# Side-chain substitutions in a minibinder against a PadR family regulator

The target is a DNA-binding transcriptional regulator of the PadR family.

Target sequence: MLKHQRELFAGLIRIHVLVHASHKDIFGLAMMEELRHHGYRIGPGTLYSLLHGMERAGLLRSRLRMVQRRKRRTYRLTAVGRKALESAKAKVDELHHELHEVQPRQITKLLEPL

Starting minibinder sequence: DESLEDELVEAIAERAVIVAESGGDESRYLRSKLRLVADEEGLSDSELERLFARVREAVRRRQ

Backbone model:
Amino acid sequence: MLKHQRELFAGLIRIHVLVHASHKDIFGLAMMEELRHHGYRIGPGTLYSLLHGMERAGLLRSRLRMVQRRKRRTYRLTAVGRKALESAKAKVDELHHELHEVQPRQITKLLEPL
Amino acid sequence: DESLEDELVEAIAERAVIVAESGGDESRYLRSKLRLVADEEGLSDSELERLFARVREAVRRRQ
């Protein structure tokens, strides 16, 4: 993934993480598969760093749990994370409308041509 | 599951080759990334060694 694509998609990937964590606890490899399904190629180092950063920011909280016969680090959405998700949903909805609406460009009239 | 592990192996190997070609420490990179995966996903020592062997083989194929 090119550097500018990584930076452009980083926010979208974080929102994907918040959405999935709002439904159930997540773990790294499962999240990698979900992101792959959505067309994102992300390496394990990048994803784990992103999850760790979201935990440091208070959006997620992790604990060790038995999942599929392994003691994996799972991440759960916090109250702060749920608030962040709701704010992000509003922003995404607005952006979606902007991308899919044809809006006439407002032409600023010049008061005095040259 | 196997498809995802294969992609994990190839992604780590691809990056390790880049690190080595840039004059970096390939072995340190491999140990660091595989430790991270093991800690996050609960790999046993034997599973980690098997994964490490797979990654080193993938690195060899690229060199």
């Amino acid at each position: 993934m090119l550097k500018h694509q990584r930076e452009l998609f980083a926010g979208l990937i974080r929102i994907h993480v918040l959405v999935h964590a709002s439904h159930k606890d997540i773990f790294g490899l499962a999240m990698m598969e979900e992101l792959r399904h959505h067309g994102y190629r992300i390496g394990p180092g990048t994803l784990y760093s992103l999850l760790h950063g979201m935990e440091r920011a208070g959006l997620l909280r992790s604990r060790l749990r038995m999942v599929q016969r392994r003691k994996r680090r799972t991440y759960r959405l916090t109250a702060v994370g749920r608030k962040a998700l709701e704010s992000a949903k509003a922003k995404v909805d607005e952006l979606h409308h902007e991308l899919h609406e044809v809006q006439p460009r407002q032409i600023t009239k010049l008061l005095e041509p040259l | 599951d196997e498809s995802l592990e294969d992609e994990l192996v190839e992604a780590i190997a691809e990056r390790a080759v880049i690190v080595a070609e840039s004059g970096g420490d390939e072995s340190r990179y491999l140990r660091s990334k595989l430790r991270l995966v093991a800690d996050e996903e609960g790999l046993s020592d034997s599973e980690l060694e098997r994964l490490f062997a797979r990654v080193r083989e993938a690195v060899r194929r690229r060199q």

All structures and binding outcomes described here come from computation, and none is an experimental measurement.

## 1. L36F

Our model suggests that L36F severely hinders recognition of the target. In the starting design, L36 on the binder's second helix rests against target Y48. The variant yields no reliable bound structure, so its new contacts cannot be described. The rigid, larger phenylalanine ring may not fit the space that leucine occupies beside the tyrosine. The starting design remains the current lead.

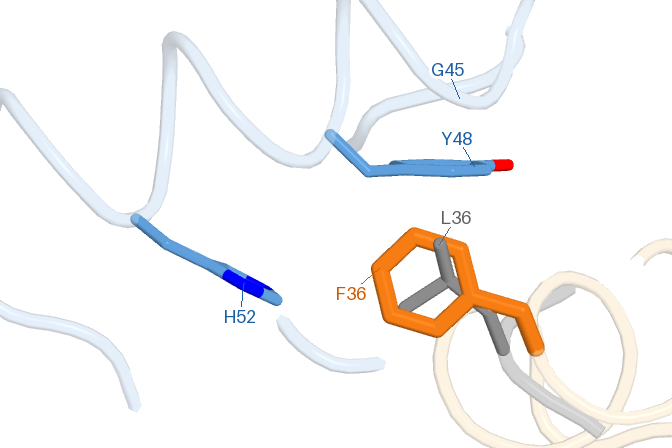
L36F near target G45, Y48 and H52, with the old side chain in gray, the new one in orange and target residues in blue. Each close-up shows one of several predicted models, with close polar atoms joined by dashes; a bond that most other predictions lack is treated as absent in the text.

## 2. L4Q

Compared with the current lead, L4Q produces roughly equivalent predicted binding. L4, near the start of the binder's first helix, touches target L29, M32 and E33. Glutamine gives up M32 but keeps the other contacts and hydrogen bonds to E33, while binder L43 gains contact with target R70. The polar interaction plausibly offsets the lost hydrophobic one. The substitution is not retained.

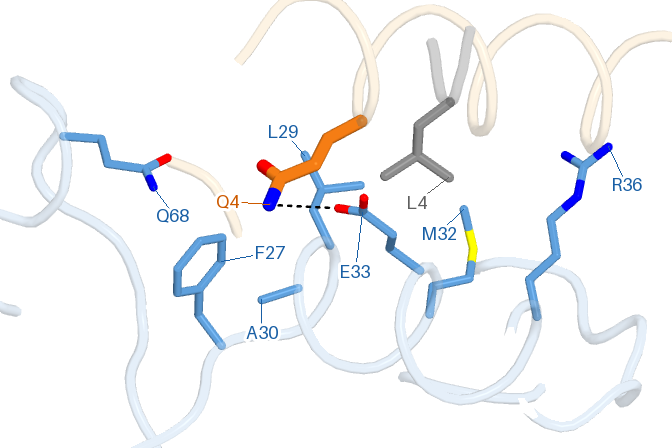
L4Q with nearby target residues, including L29, M32 and E33.

## 3. K33Q

Against the current lead, K33Q is predicted to make a better binder. K33, on the binder's second helix, only grazes target G45, whereas the glutamine amide forms a hydrogen bond to the G45 backbone. Glycine has no side chain, which tends to leave its backbone accessible to such a partner.

Elsewhere, binder L4 reaches target F27, binder A11 meets target M32, and binder E14 forms a salt bridge with target R36, although binder E41 loses its nonpolar contact with target Y48. The gain may reflect both the new hydrogen bond and a better seating of the first helix. K33Q is carried forward.

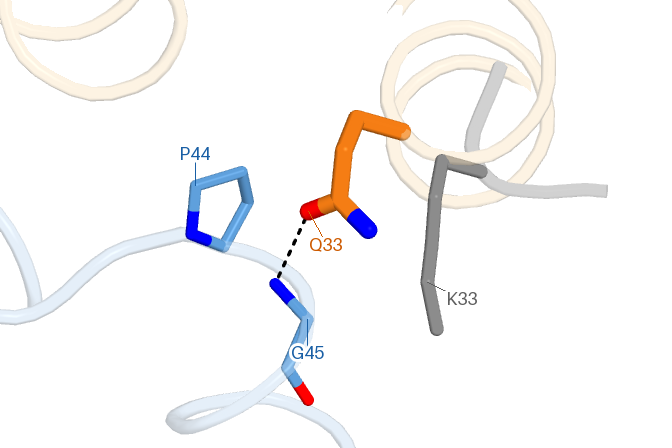
K33Q beside target P44 and G45.

## 4. L48V

Predicted binding of the target improves after L48V. Position 48 lies on the binder's third helix, and neither leucine nor valine makes persistent contact with the target. The contacts therefore do not explain the result, though an indirect effect on how the binder's helices fit together is possible. The current lead becomes K33Q+L48V.

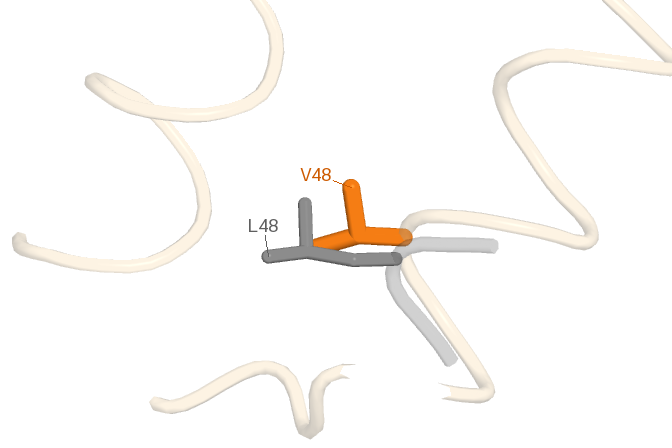
L48V, with no target residue close enough to be drawn.

## 5. A11Y

Our model suggests that A11Y hinders recognition of the target. A11, in the middle of the binder's first helix, sits against target M32 and R36. Tyrosine instead extends to target R41, I42, G43 and P44 and hydrogen bonds to the G43 backbone.

These additions come at a cost: binder E7 loses contact with target E33, binder I12 leaves target P44, and the salt bridge from binder E14 to target R36 breaks. The large ring probably shifts a helix that alanine allows to lie close. The current lead keeps A11.

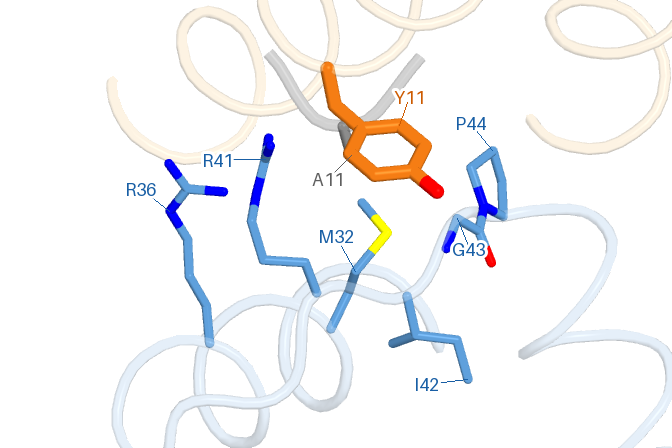
A11Y among target M32, R36 and R41 to P44.

## 6. R15F

Relative to the current lead, R15F produces tighter predicted binding. R15, further along the binder's first helix, places a positive charge near target R6. Phenylalanine removes that charge and lies against the target loop formed by R41, I42 and G43. Binder E41 also regains nonpolar contact with target Y48, while binder L4 loses target L29.

Relief of repulsion and burial of the ring against the loop could both contribute, and this variant does not separate them. The current lead becomes R15F+K33Q+L48V.

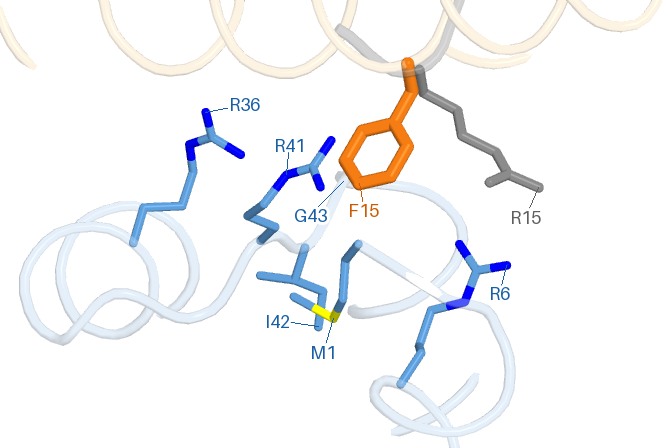
R15F with nearby target residues, including R6, R41, I42 and G43.

## 7. A11Y

Against the current lead, which now carries F15, A11Y is predicted to make a much poorer binder. The tyrosine trades alanine's contact with target M32 for target I42, stays against target R36, and hydrogen bonds to the backbone of target Y40 and I42. Binder S3 loses its hydrogen bond to target E33, and binder E7 now sits unfavorably near that same negative charge. Binder L8 and Q33 both lose contact with target P44.

In both backgrounds, tyrosine gains local contacts while disturbing others along the helix. The larger penalty here may arise because F15 already occupies the neighboring loop surface. A11 is kept.

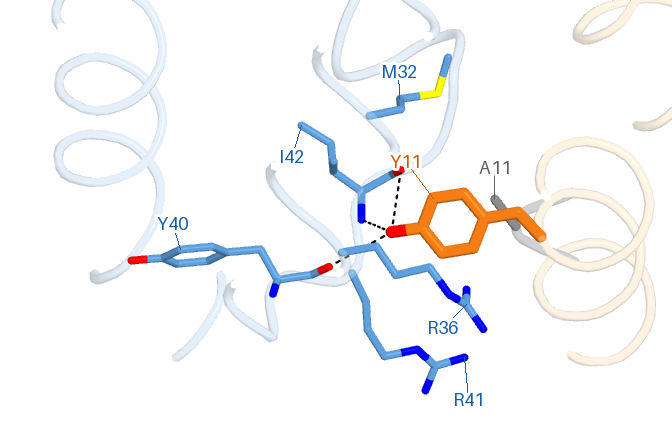
A11Y among target M32, R36, Y40, R41 and I42.

## 8. E40D

Predicted binding of the target deteriorates after E40D. E40, late in the binder's second helix, lies against target Y48, H52 and R73, hydrogen bonds to target H52 and Y75, and pairs its backbone with that of R73. Aspartate preserves these hydrogen bonds and adds a salt bridge to R73, but loses the close packing with H52.

Binder L8 and Q33 also leave target P44, and binder L36 leaves target Y48, although binder L4 regains target L29. Holding the same polar partners with a shorter side chain may pull the binder out of its best position. E40 stays.

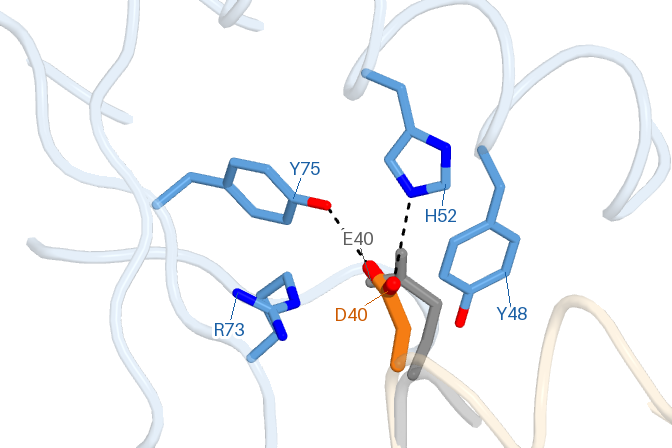
E40D with target Y48, H52, R73 and Y75.

## 9. E41D

Our model suggests that E41D impairs recognition of the target. E41, at the end of the binder's second helix, accepts hydrogen bonds from the backbone of target G28 and L29, at the start of a target helix where a negative charge is typically well accommodated. It also lies against target L29 and Y48, hydrogen bonds to Y48 and forms a salt bridge with target R72.

Aspartate keeps much of this network but loses the G28 hydrogen bond and the nonpolar contact with Y48. Binder G42 gains a backbone hydrogen bond to target K71, while binder Q33 and L43 lose target P44 and R70, respectively. The site appears to need the reach of glutamate, which is retained.

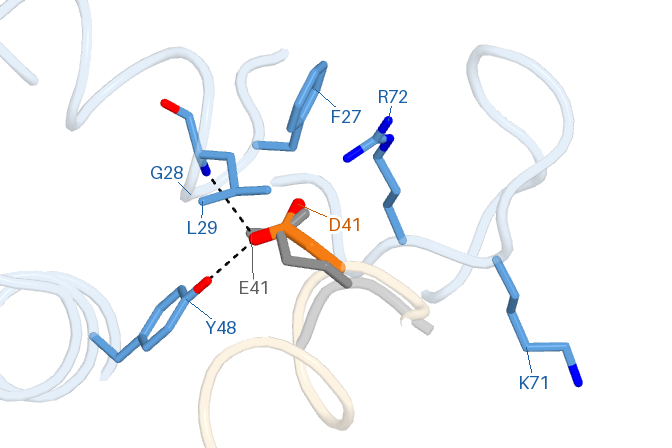
E41D with nearby target residues, including G28, L29, Y48 and R72.

## 10. S3R

When compared with the current lead, S3R produces similar predicted binding. S3, at the start of the binder's first helix, hydrogen bonds to target E33, and arginine replaces this with a salt bridge to the same residue. At the end of a helix, solvent exposure and the cost of ordering a long side chain may cancel any benefit from the charge. The substitution is not adopted.

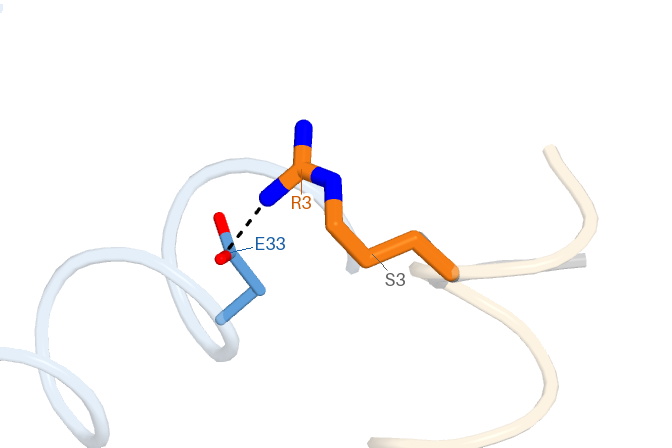
S3R beside target E33.

## 11. L4Q

Against the current lead, L4Q is predicted to leave binding essentially unchanged. In this background, binder L4 touches target F27 and E33. Glutamine keeps both and adds target L29 and A30, while binder E41 loses its nonpolar contact with target Y48. Together with variant 2, this suggests that position 4 accepts either a hydrophobic or a polar side chain of about this size. L4 stays.

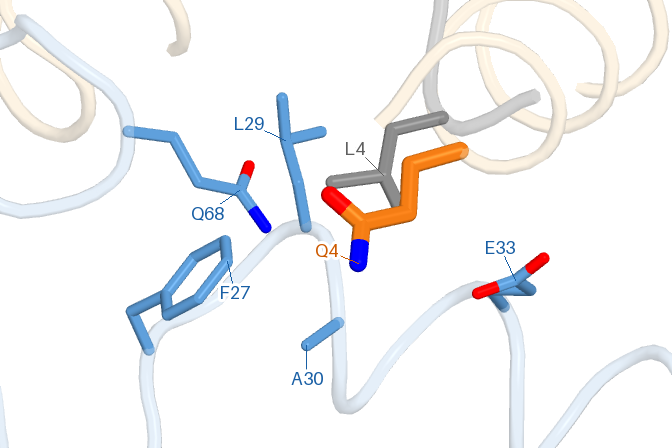
L4Q with nearby target residues, including F27, L29, A30 and E33.

## 12. E47W

Binding of the target is predicted to deteriorate after E47W. E47, on the binder's third helix, forms a salt bridge with target R70, whereas tryptophan finds no lasting partner on the target. Binder E40 loses its packing against target H52 and R73, and binder E41 its packing against target Y48. New contacts from binder L4 to target L29 and from binder G42 to the target K71 backbone apparently do not compensate for the missing charge pair and these losses. E47 is kept.

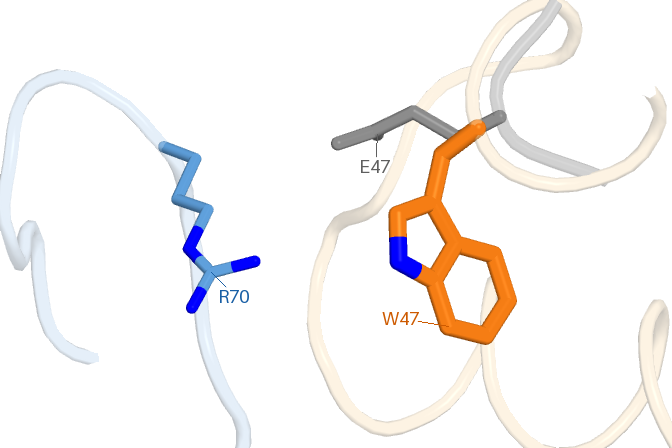
E47W near target R70.

## 13. F15Y

Our model suggests that F15Y weakens recognition of the target. Tyrosine keeps the contacts that binder F15 makes with target R41, I42 and G43 and adds a hydrogen bond to the R41 backbone, so the contacts alone do not account for the decline. One possibility is that the new bond fails to repay the cost of stripping water from the hydroxyl group. The current lead keeps F15.

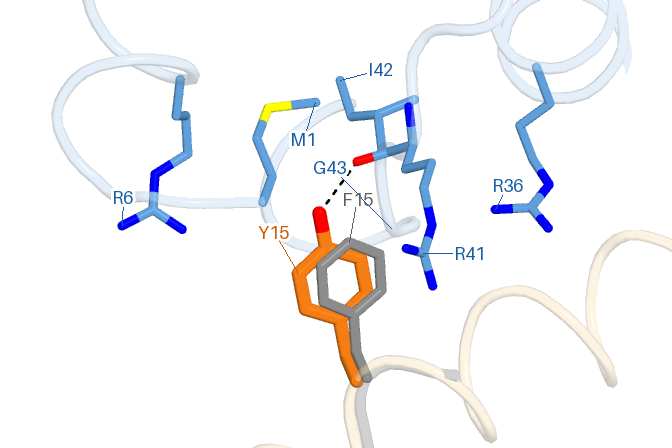
F15Y with nearby target residues, including R41, I42 and G43.

## 14. E41M

Compared with the current lead, E41M produces far looser predicted binding, and no dependable bound structure emerges. Methionine has the length that aspartate lacks, but no carboxylate to reproduce the hydrogen bonds from binder E41 to target G28, L29 and Y48 or the salt bridge to target R72. Read with E41D, this suggests that both charge and reach matter here, with loss of the carboxylate the more costly. E41 stays.

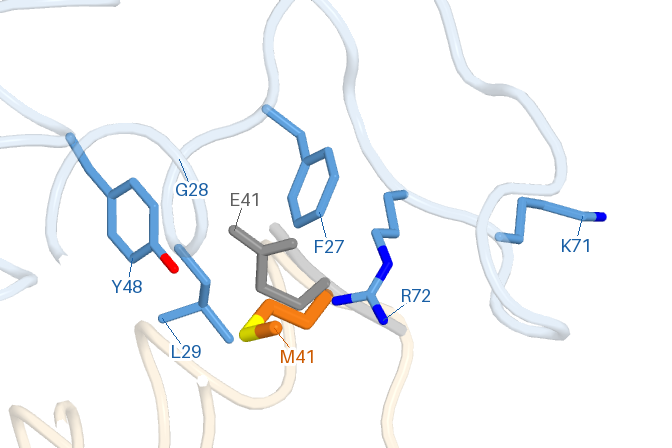
E41M laid onto the earlier design's pose, with target residues including G28, L29, Y48 and R72.

## 15. E47K

Against the current lead, E47K is predicted to make a poorer binder. Lysine cannot replace the salt bridge from binder E47 to target R70 and makes no stable target contact. Binder E40 and E41 lose packing against target H52 and Y48, respectively, while binder L4 gains target L29 and A30. Since neutral tryptophan also lowers predicted binding, loss of the acidic group is a simpler explanation than repulsion from the lysine. E47 is again retained.

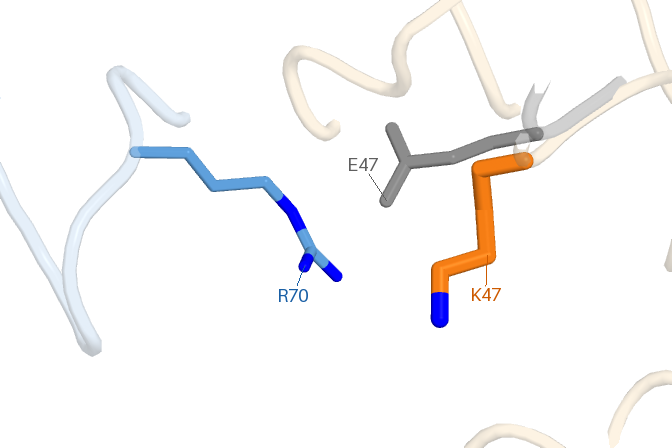
E47K near target R70.

## 16. V37P

Predicted binding of the target deteriorates sharply after V37P. V37, within the binder's second helix, nestles among target L29, P44 and Y48. Proline keeps P44 and Y48 but loses L29; elsewhere, binder L4 gains target L29 and binder E40 forms a salt bridge with target R73.

These modest changes seem too small for the size of the effect. Proline lacks the backbone hydrogen needed for helical hydrogen bonding, so it probably destabilizes the helix that presents binder E40 and E41. V37 is kept.

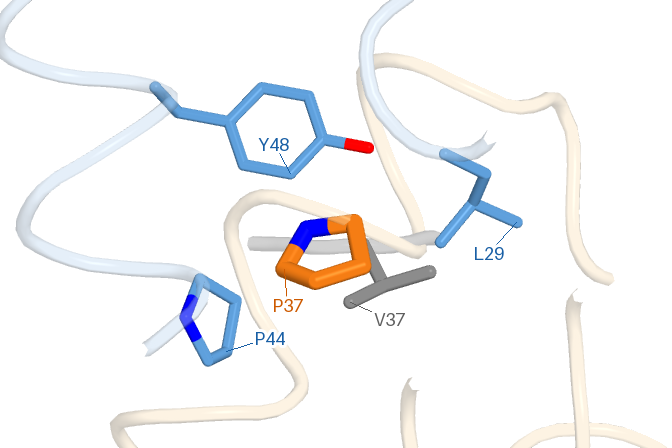
V37P with target L29, P44 and Y48.

## 17. E7M

Our model suggests that E7M has little effect on recognition of the target. E7, on the binder's first helix, touches target E33 and forms a salt bridge with target R36. Methionine exchanges the salt bridge for nonpolar contact across target L29, M32, E33 and R36. Binder L4 gains target L29, but binder L8 loses target M32 and P44, and binder A11 loses M32. The gains and losses appear to balance, and the substitution is not retained.

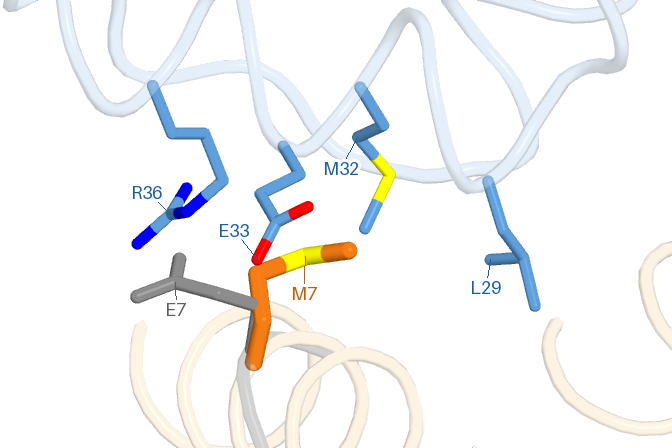
E7M with target L29, M32, E33 and R36.

## Final design and the target's preferences

The best design overall is R15F+K33Q+L48V. It is predicted to bind far better than the starting design, and its interface is modelled with confidence.

Final minibinder sequence: DESLEDELVEAIAEFAVIVAESGGDESRYLRSQLRLVADEEGLSDSEVERLFARVREAVRRRQ

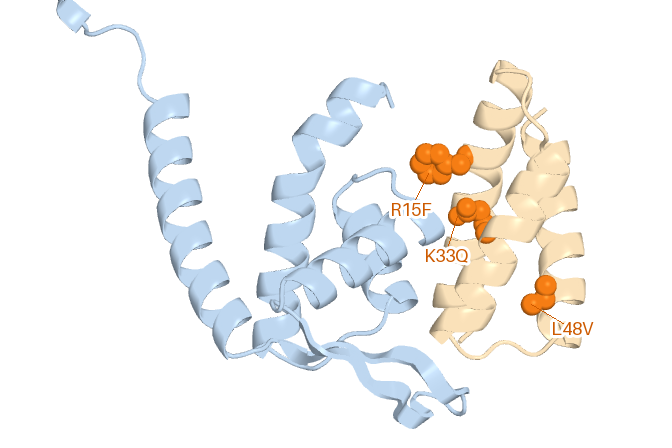
The whole final complex, with the target in pale blue, the binder in pale orange and the side chains that differ from the start as orange spheres.

The predictions favor an interface anchored by acidic residues. Binder E41 engages the backbone of target G28 and L29 along with target Y48 and R72, while binder E40 engages target H52, R73 and Y75. Both positions prefer full-length glutamate to aspartate. Binder position 47 also favors an acid, opposite target R70. On the second helix, L36 and V37 supply aliphatic contact with target Y48, and a neutral amide at position 33 reaches the target G45 backbone.

On the binder's first helix, the predictions favor a small residue at position 11, against target M32 and R36, and phenylalanine at position 15, against the target loop from R41 to G43. Binder L8 and I12 touch target P44, and binder E14 pairs with target R36 and R41, though none of these binder positions is varied here. Binder positions 3, 4 and 7 tolerate the substitutions tried, and valine is favored at binder position 48 for reasons the interface does not reveal.

The predictions argue against aromatic bulk at binder positions 11 and 36, a positive charge or a ring hydroxyl at 15, proline at 37, shortening the glutamate at 40 or 41, and removing the acid at 41 or 47. An added hydrogen bond or salt bridge does not by itself improve predicted binding, particularly when it comes at the expense of close fit elsewhere.